Biochemist: The target is a DUF1059 domain-containing protein from Nocardioides: MTAYAGACQDLGFICDWRVSADRRSAAVDGLVDHLNEIHATGSTSPALSAVVDSHITETPAGTSGGAHTKEHAS

The starting antibody Fv is: VH: EVQLVESGGGLVQPGGSLRLSCAASGFTFSKSIMVWVRQAPGKGLEWVAFIVHVIDITYYADTMKGRFTISRDNSKNTLYLQMNSLRAEDTAVYYCTRLAQGYFMLDVWGQGTLVTVSS VL: DIQMTQSPSSLSASVGDRVTITCSASSSNNFLYWYQQKPGKSPKPWIYRASNLESGVPSRFSGSGSGTDFTLTISSLQPEDFATYYCQHASSIRMTFGQGTKVEIK

The two are predicted to dock like this:
Amino acid sequence: MTAYAGACQDLGFICDWRVSADRRSAAVDGLVDHLNEIHATGSTSPALSAVVDSHITETPAGTSGGAHTKEHAS
Amino acid sequence: EVQLVESGGGLVQPGGSLRLSCAASGFTFSKSIMVWVRQAPGKGLEWVAFIVHVIDITYYADTMKGRFTISRDNSKNTLYLQMNSLRAEDTAVYYCTRLAQGYFMLDVWGQGTLVTVSS
Amino acid sequence: DIQMTQSPSSLSASVGDRVTITCSASSSNNFLYWYQQKPGKSPKPWIYRASNLESGVPSRFSGSGSGTDFTLTISSLQPEDFATYYCQHASSIRMTFGQGTKVEIK
């Protein structure tokens, strides 16, 4: 059983939002929908789904992400 | 060491143009949100623009929209600000700064470069 | 469209005083930051995500608040705390700085 996850901040946005889904296409679609709705990306990148897909990770089923706090570093 | 060094400031007449550069070192520039912030003499900080790193998407303060263009060249680790149709109120020190991944703070600042728009 | 109101615009206080600076945002989230700037220098990161001290910031500083109202507090003002302090909000599409608070030591 496999989960697919993505984080909006890994695409370079000021955002804590994450997606997790049972299928890669669902994770991609969810993150694309989020980007278009929140970051107004729909008019600027015809290949947005492909870029998002390259940032989706495969994880064990039931793994979910919360908000990240970056470890404090110099 | 993480460093940002701005250049390209100077004296320019109203209506003129100037391109600022920011040389980055000590971090993965291509994976960083980069930001321009300015400060008029004796005044507060004012955000100018930022550029995200994965998609060529740029965001501008309303007062700069249409006159200023932020861009980056990842092969040269350099951030740019093209400023056109300059006005006296654009006189400021222009800072290049980096947005920290994760906690989204402007964590590294250059020394700034002074732009003076005057006849 | 985020509006930021920072107050006071300036203050003078004695060494040892408790100082409080406020920042109000027109929209709610925890992407609120504080910077310290001394004359002739670039701003320094100071407090991130409303309440977290940046490395090297003295423990007499604290940040608090959530939603729309935030504070920076200096529990016992020291001479080296002379500076201008800025709050800054970040949204998905813009950043906004407060007007700044100049802190002067008597």

Structural biologist: All structures and effects on binding here are computed predictions, not measurements.

Biochemist: With each chain numbered sequentially, what comes of heavy-chain F104->Y / light-chain F31->L?

Structural biologist: The calculation is indifferent, so the starting design remains the current lead. In CDR-H3, tyrosine keeps the ring against target I14 and C15 and adds hydrogen bonds to Q9, D16 and the C15 backbone. In CDR-L1, leucine only grazes target I14, where phenylalanine covered I14 and D16. A gain and a loss may cancel.

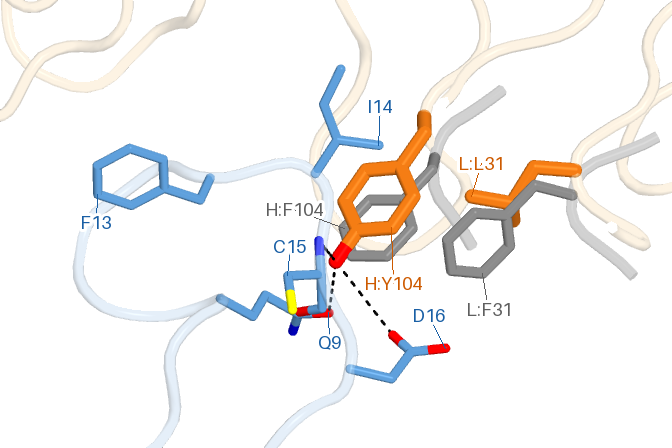
Heavy-chain F104->Y / light-chain F31->L near target Q9 and I14 to D16, with old side chains gray, new ones orange and target residues blue. The close-ups each come from a single predicted structure, whose polar contacts are dashed; the discussion ignores those that don't recur across predictions.

Biochemist: And light-chain S55->Q?

Structural biologist: It makes no appreciable difference and is dropped. This CDR-L2 serine has no lasting target contact, and the glutamine's placement is uncertain.

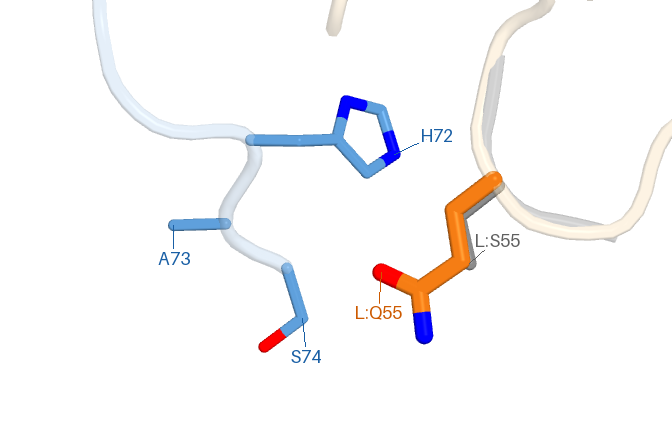
Light-chain S55->Q, overlaid on the earlier pose, near target H72, A73 and S74.

Biochemist: What about heavy-chain I55->L?

Structural biologist: This variant is favored by the calculation and becomes the current lead. The CDR-H2 side chain leaves target F13 for the helical residues A47, L48 and V51, a hydrophobic patch that leucine's more distant branch probably reaches better. Nearby, heavy-chain H53 and V54 gain hydrogen bonds to the target's L11 backbone.

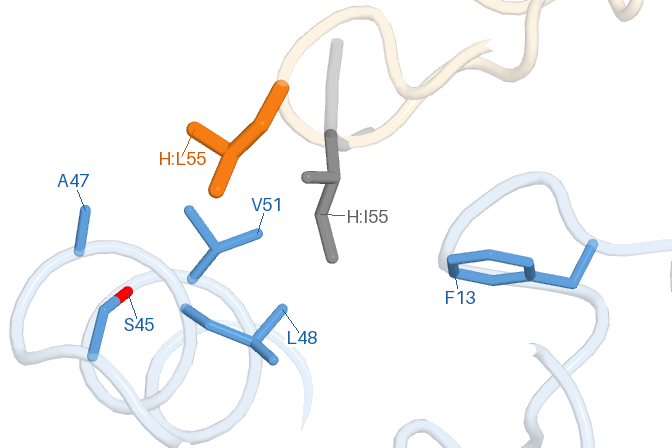
Heavy-chain I55->L with target F13, A47, L48 and V51.

Biochemist: How does heavy-chain G102->Y / light-chain I93->L fare?

Structural biologist: The calculation favors it, and both substitutions carry forward. The CDR-H3 glycine only skimmed the target, whereas tyrosine rests on Q9 and hydrogen-bonds to D10. In CDR-L3, either side chain meets target H39. The tyrosine seems the likelier contributor, but its effect is not isolated.

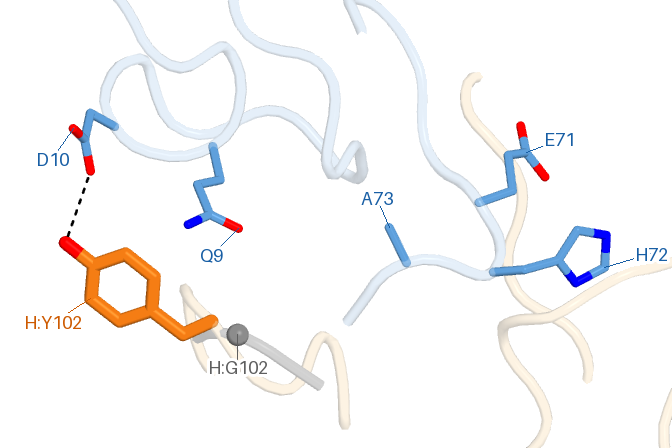
Heavy-chain G102->Y with target Q9 and D10.

Biochemist: And heavy-chain F104->Y / light-chain A90->Y?

Structural biologist: That pair is disfavored and set aside. Heavy-chain Y104 hydrogen-bonds to target Q9 and the F13 and C15 backbones, and the CDR-L3 tyrosine presses on I14, which alanine hardly reached. However, heavy-chain I33 and H53 and light-chain S92 lose packing against target F13, L11 and H39, respectively. The added bulk may shift neighboring loops.

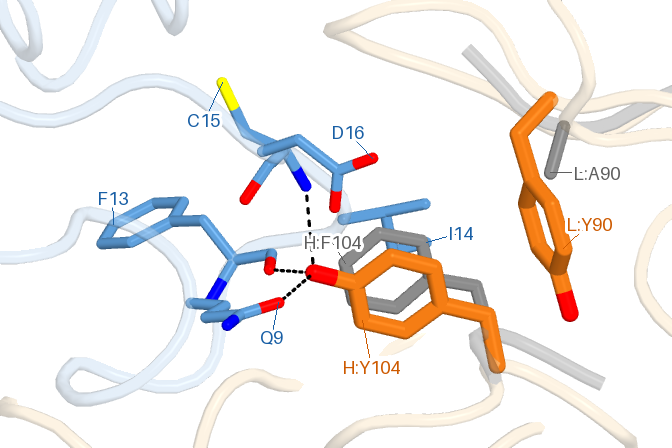
Heavy-chain F104->Y / light-chain A90->Y around target Q9 and F13 to D16.

Biochemist: What about heavy-chain H53->F / F104->Y?

Structural biologist: Favored by the calculation, it becomes the current lead. In CDR-H2, phenylalanine gives up histidine's hydrogen bond to the target's L11 backbone and lies across L11 and G12, plausibly suiting that nonpolar surface. Tyrosine again bonds to target Q9 and the F13 and C15 backbones, while heavy-chain Q101 gains a bond to the target's D10 backbone. Neither substitution can take sole credit.

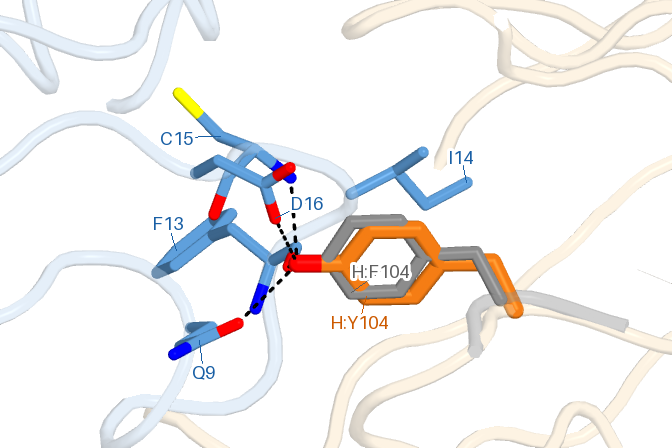
Heavy-chain F104->Y with target Q9, F13, I14 and C15.

Biochemist: And heavy-chain I33->T / light-chain F31->Y?

Structural biologist: The calculation favors this pair, and both are kept. In CDR-H1, threonine replaces simple packing on target G12 with a hydrogen bond to its backbone. The light-chain tyrosine retains contact with target I14 and D16, adds C15 and bonds to the D16 backbone, as heavy-chain Y104 now does too. Both new hydroxyls appear to satisfy exposed backbone groups along this target loop.

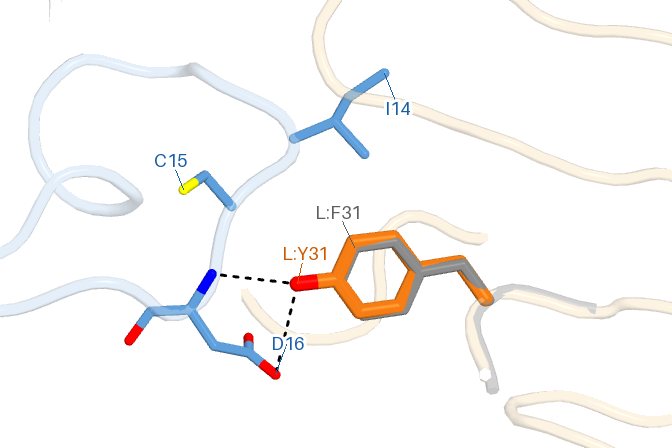
Light-chain F31->Y by target I14, C15 and D16, with the old binder overlaid on the new pose.

Biochemist: What happens with heavy-chain Y59->W / light-chain L93->Y?

Structural biologist: It is strongly disfavored, so the current lead stands. Tryptophan in CDR-H2 loses the tyrosine's hydrogen bond to the target's H39 backbone, and the light-chain tyrosine fails to keep leucine's contact with H39. Heavy-chain L55 also slips off target A47 and V51. Larger rings may not fit here, though either substitution could be responsible.

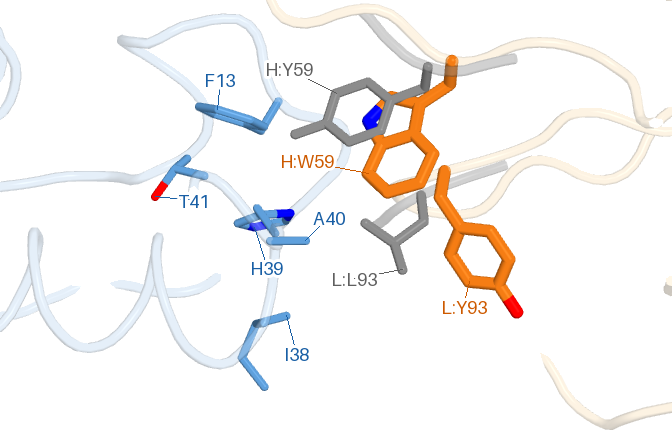
Heavy-chain Y59->W / light-chain L93->Y near target I38 to T41.

Biochemist: And heavy-chain D107->I?

Structural biologist: The result is essentially level, and aspartate stays. This CDR-H3 residue only brushes target H72, and isoleucine finds no stable contact, so little seems at stake.

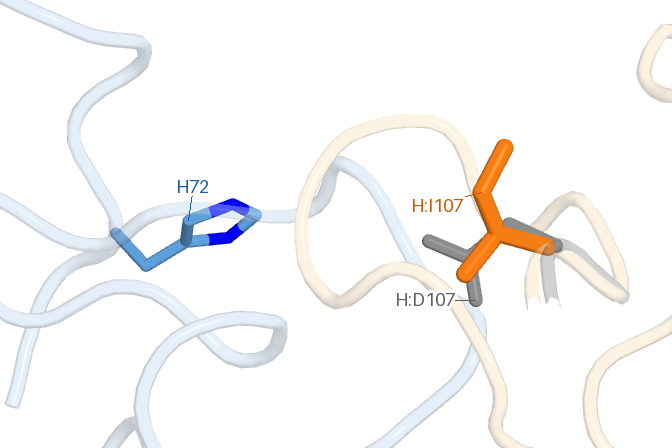
Heavy-chain D107->I near target H72.

Biochemist: How about heavy-chain T33->V / Y104->D?

Structural biologist: This variant is disfavored by the calculation and discarded. Valine matches threonine's shape but cannot hydrogen-bond to target G12. Aspartate keeps only I14 from the tyrosine's many target contacts and may be repelled by D16. Light-chain Y31 also loses its I14 packing and its bond to the target's D16 backbone.

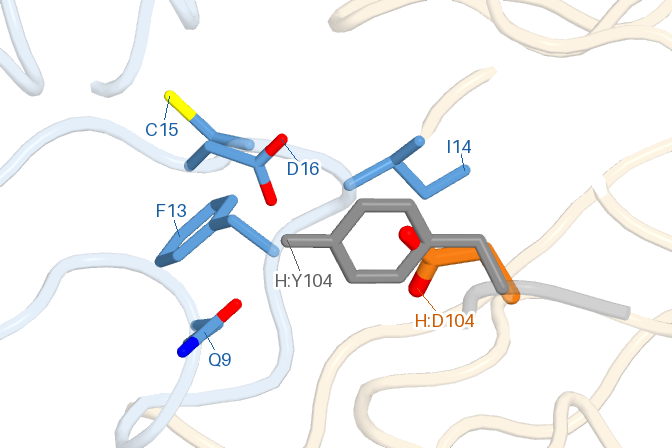
Heavy-chain Y104->D with target Q9 and I14 to D16.

Biochemist: And heavy-chain Y103->F / light-chain S55->G?

Structural biologist: The calculation has no clear preference, so neither is adopted. The CDR-H3 tyrosine lies along target H68 to K70, bonding to the H68 and T69 backbones, while phenylalanine meets A73 instead. Light-chain position 55 remains unengaged. Those bonds near the target's C-terminus may contribute little.

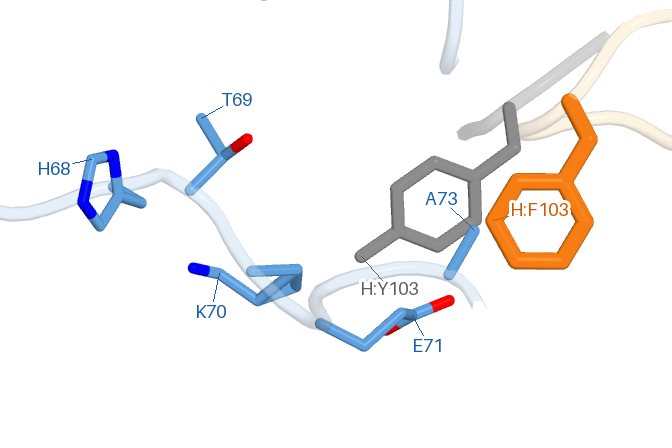
Heavy-chain Y103->F with target H68, T69, K70 and A73.

Biochemist: What of heavy-chain Y103->H / light-chain S92->N?

Structural biologist: It roughly ties with the current lead, which stays. Histidine lets go of the target's tail. In CDR-L3, asparagine remains against target I38 and H39 but hydrogen-bonds to the I14 backbone instead of those two residues. The changes could be individually minor or offsetting.

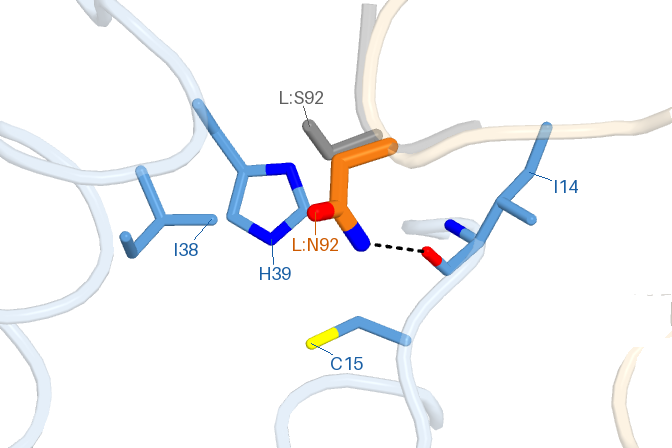
Light-chain S92->N with target I14, I38 and H39.

Biochemist: And heavy-chain V52->L / light-chain S55->Y?

Structural biologist: The calculation disfavors it, and neither is retained. Leucine in CDR-H2 touches target G12 and F13 just as valine does, and light-chain position 55 still has no persistent partner. The contacts do not explain the decline.

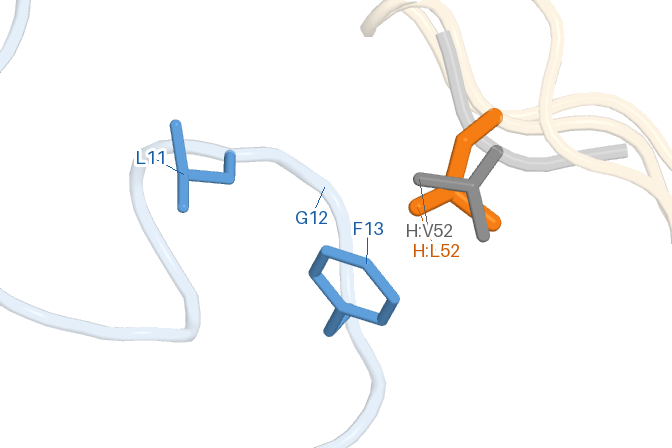
Heavy-chain V52->L with target L11, G12 and F13.

Biochemist: What does heavy-chain Y104->F do alone?

Structural biologist: It is about neutral, and tyrosine stays. Phenylalanine gives up the hydrogen bonds and the contact with target D16 but still covers Q9, I14 and C15. In this setting, the ring apparently matters more than its hydroxyl.

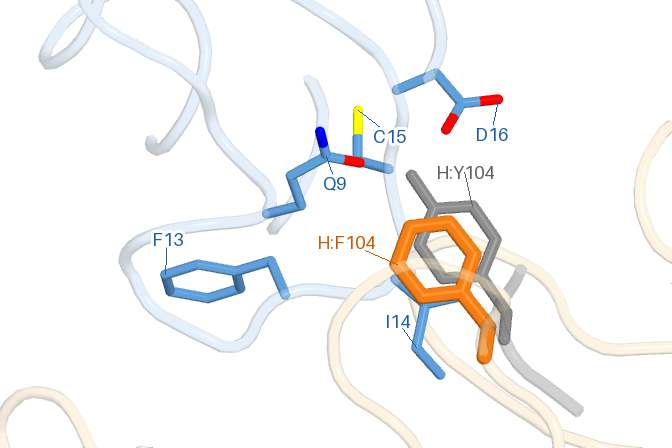
Heavy-chain Y104->F with target Q9 and I14 to D16.

Biochemist: And heavy-chain T33->I / Y104->F?

Structural biologist: Together they are disfavored, leaving the current lead in place. Phenylalanine sits as it does alone, while isoleucine touches target G12 without bonding to its backbone. Since Y104->F alone is neutral, this points to position 33, and probably to threonine's hydroxyl, which valine also lacks.

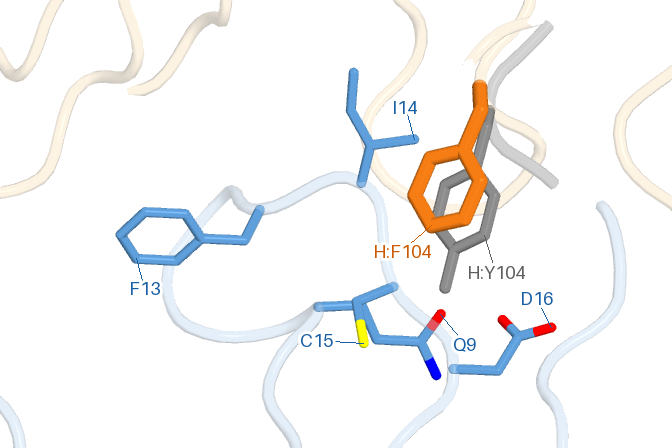
Heavy-chain Y104->F beside target Q9 and F13 to D16.

Biochemist: How about heavy-chain A100->S / Y103->K?

Structural biologist: The prediction hardly moves, and neither is taken up. In CDR-H3, position 100 makes no sustained contact either way, and lysine abandons target H68 to K70. Again, that grip on the tail looks dispensable.

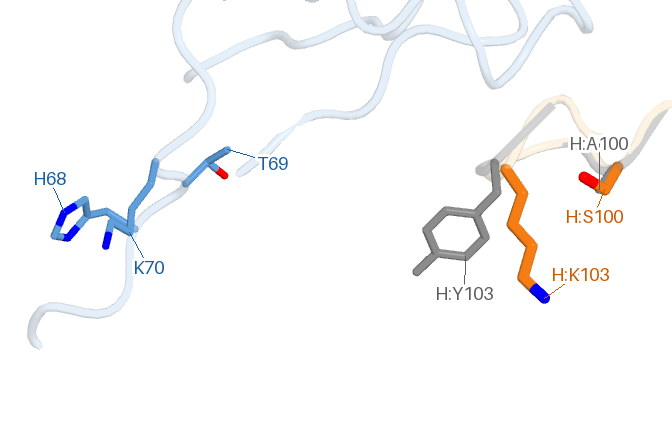
Heavy-chain A100->S / Y103->K near target H68, T69 and K70.

Biochemist: Which design comes out best overall?

Structural biologist: The one carrying heavy-chain I33->T / H53->F / I55->L / G102->Y / F104->Y and light-chain F31->Y / I93->L. The calculation strongly favors it over the start, and its interface is confidently predicted. Its sequence is: VH: EVQLVESGGGLVQPGGSLRLSCAASGFTFSKSTMVWVRQAPGKGLEWVAFIVFVLDITYYADTMKGRFTISRDNSKNTLYLQMNSLRAEDTAVYYCTRLAQYYYMLDVWGQGTLVTVSS VL: DIQMTQSPSSLSASVGDRVTITCSASSSNNYLYWYQQKPGKSPKPWIYRASNLESGVPSRFSGSGSGTDFTLTISSLQPEDFATYYCQHASSLRMTFGQGTKVEIK

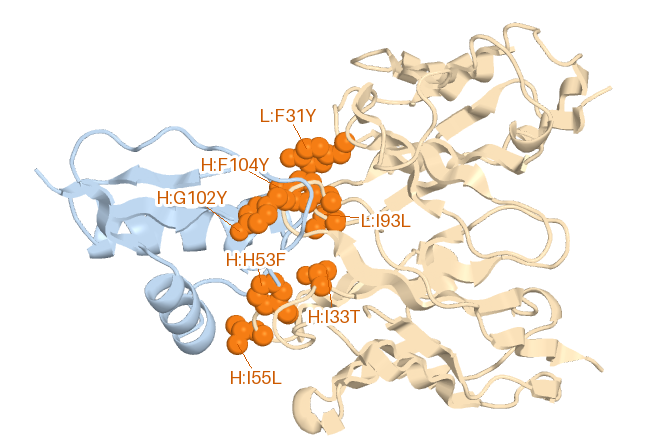
The final complex, with the target pale blue, the binder pale orange and side chains that differ from the start as orange spheres.

Biochemist: What does this target want from a binder?

Structural biologist: The predictions favor covering target Q9 to D16 with nonpolar and aromatic side chains while hydrogen-bonding to its backbone. On the heavy chain, the clearest preferences are threonine at 33 for target G12 and leucine at 55 for the A47, L48 and V51 patch. Either phenylalanine or tyrosine serves at 104. Heavy-chain F53 and Y102 and light-chain Y31 also line this stretch, though each is favored only within a pair. Light-chain R49 supplies a salt bridge to target D16, while heavy-chain Y59 and light-chain S92 and L93 hold the target's H39 region.

The predictions argue against enlarging heavy-chain 59 and light-chain 93 together, or putting a purely hydrophobic residue at heavy-chain 33. Paired variants also cast doubt on aspartate at heavy-chain 104, leucine at heavy-chain 52 and tyrosine at light-chain 90. Substitutions near the target's tail, at heavy-chain 103 and 107 or light-chain 55, bring no predicted gain.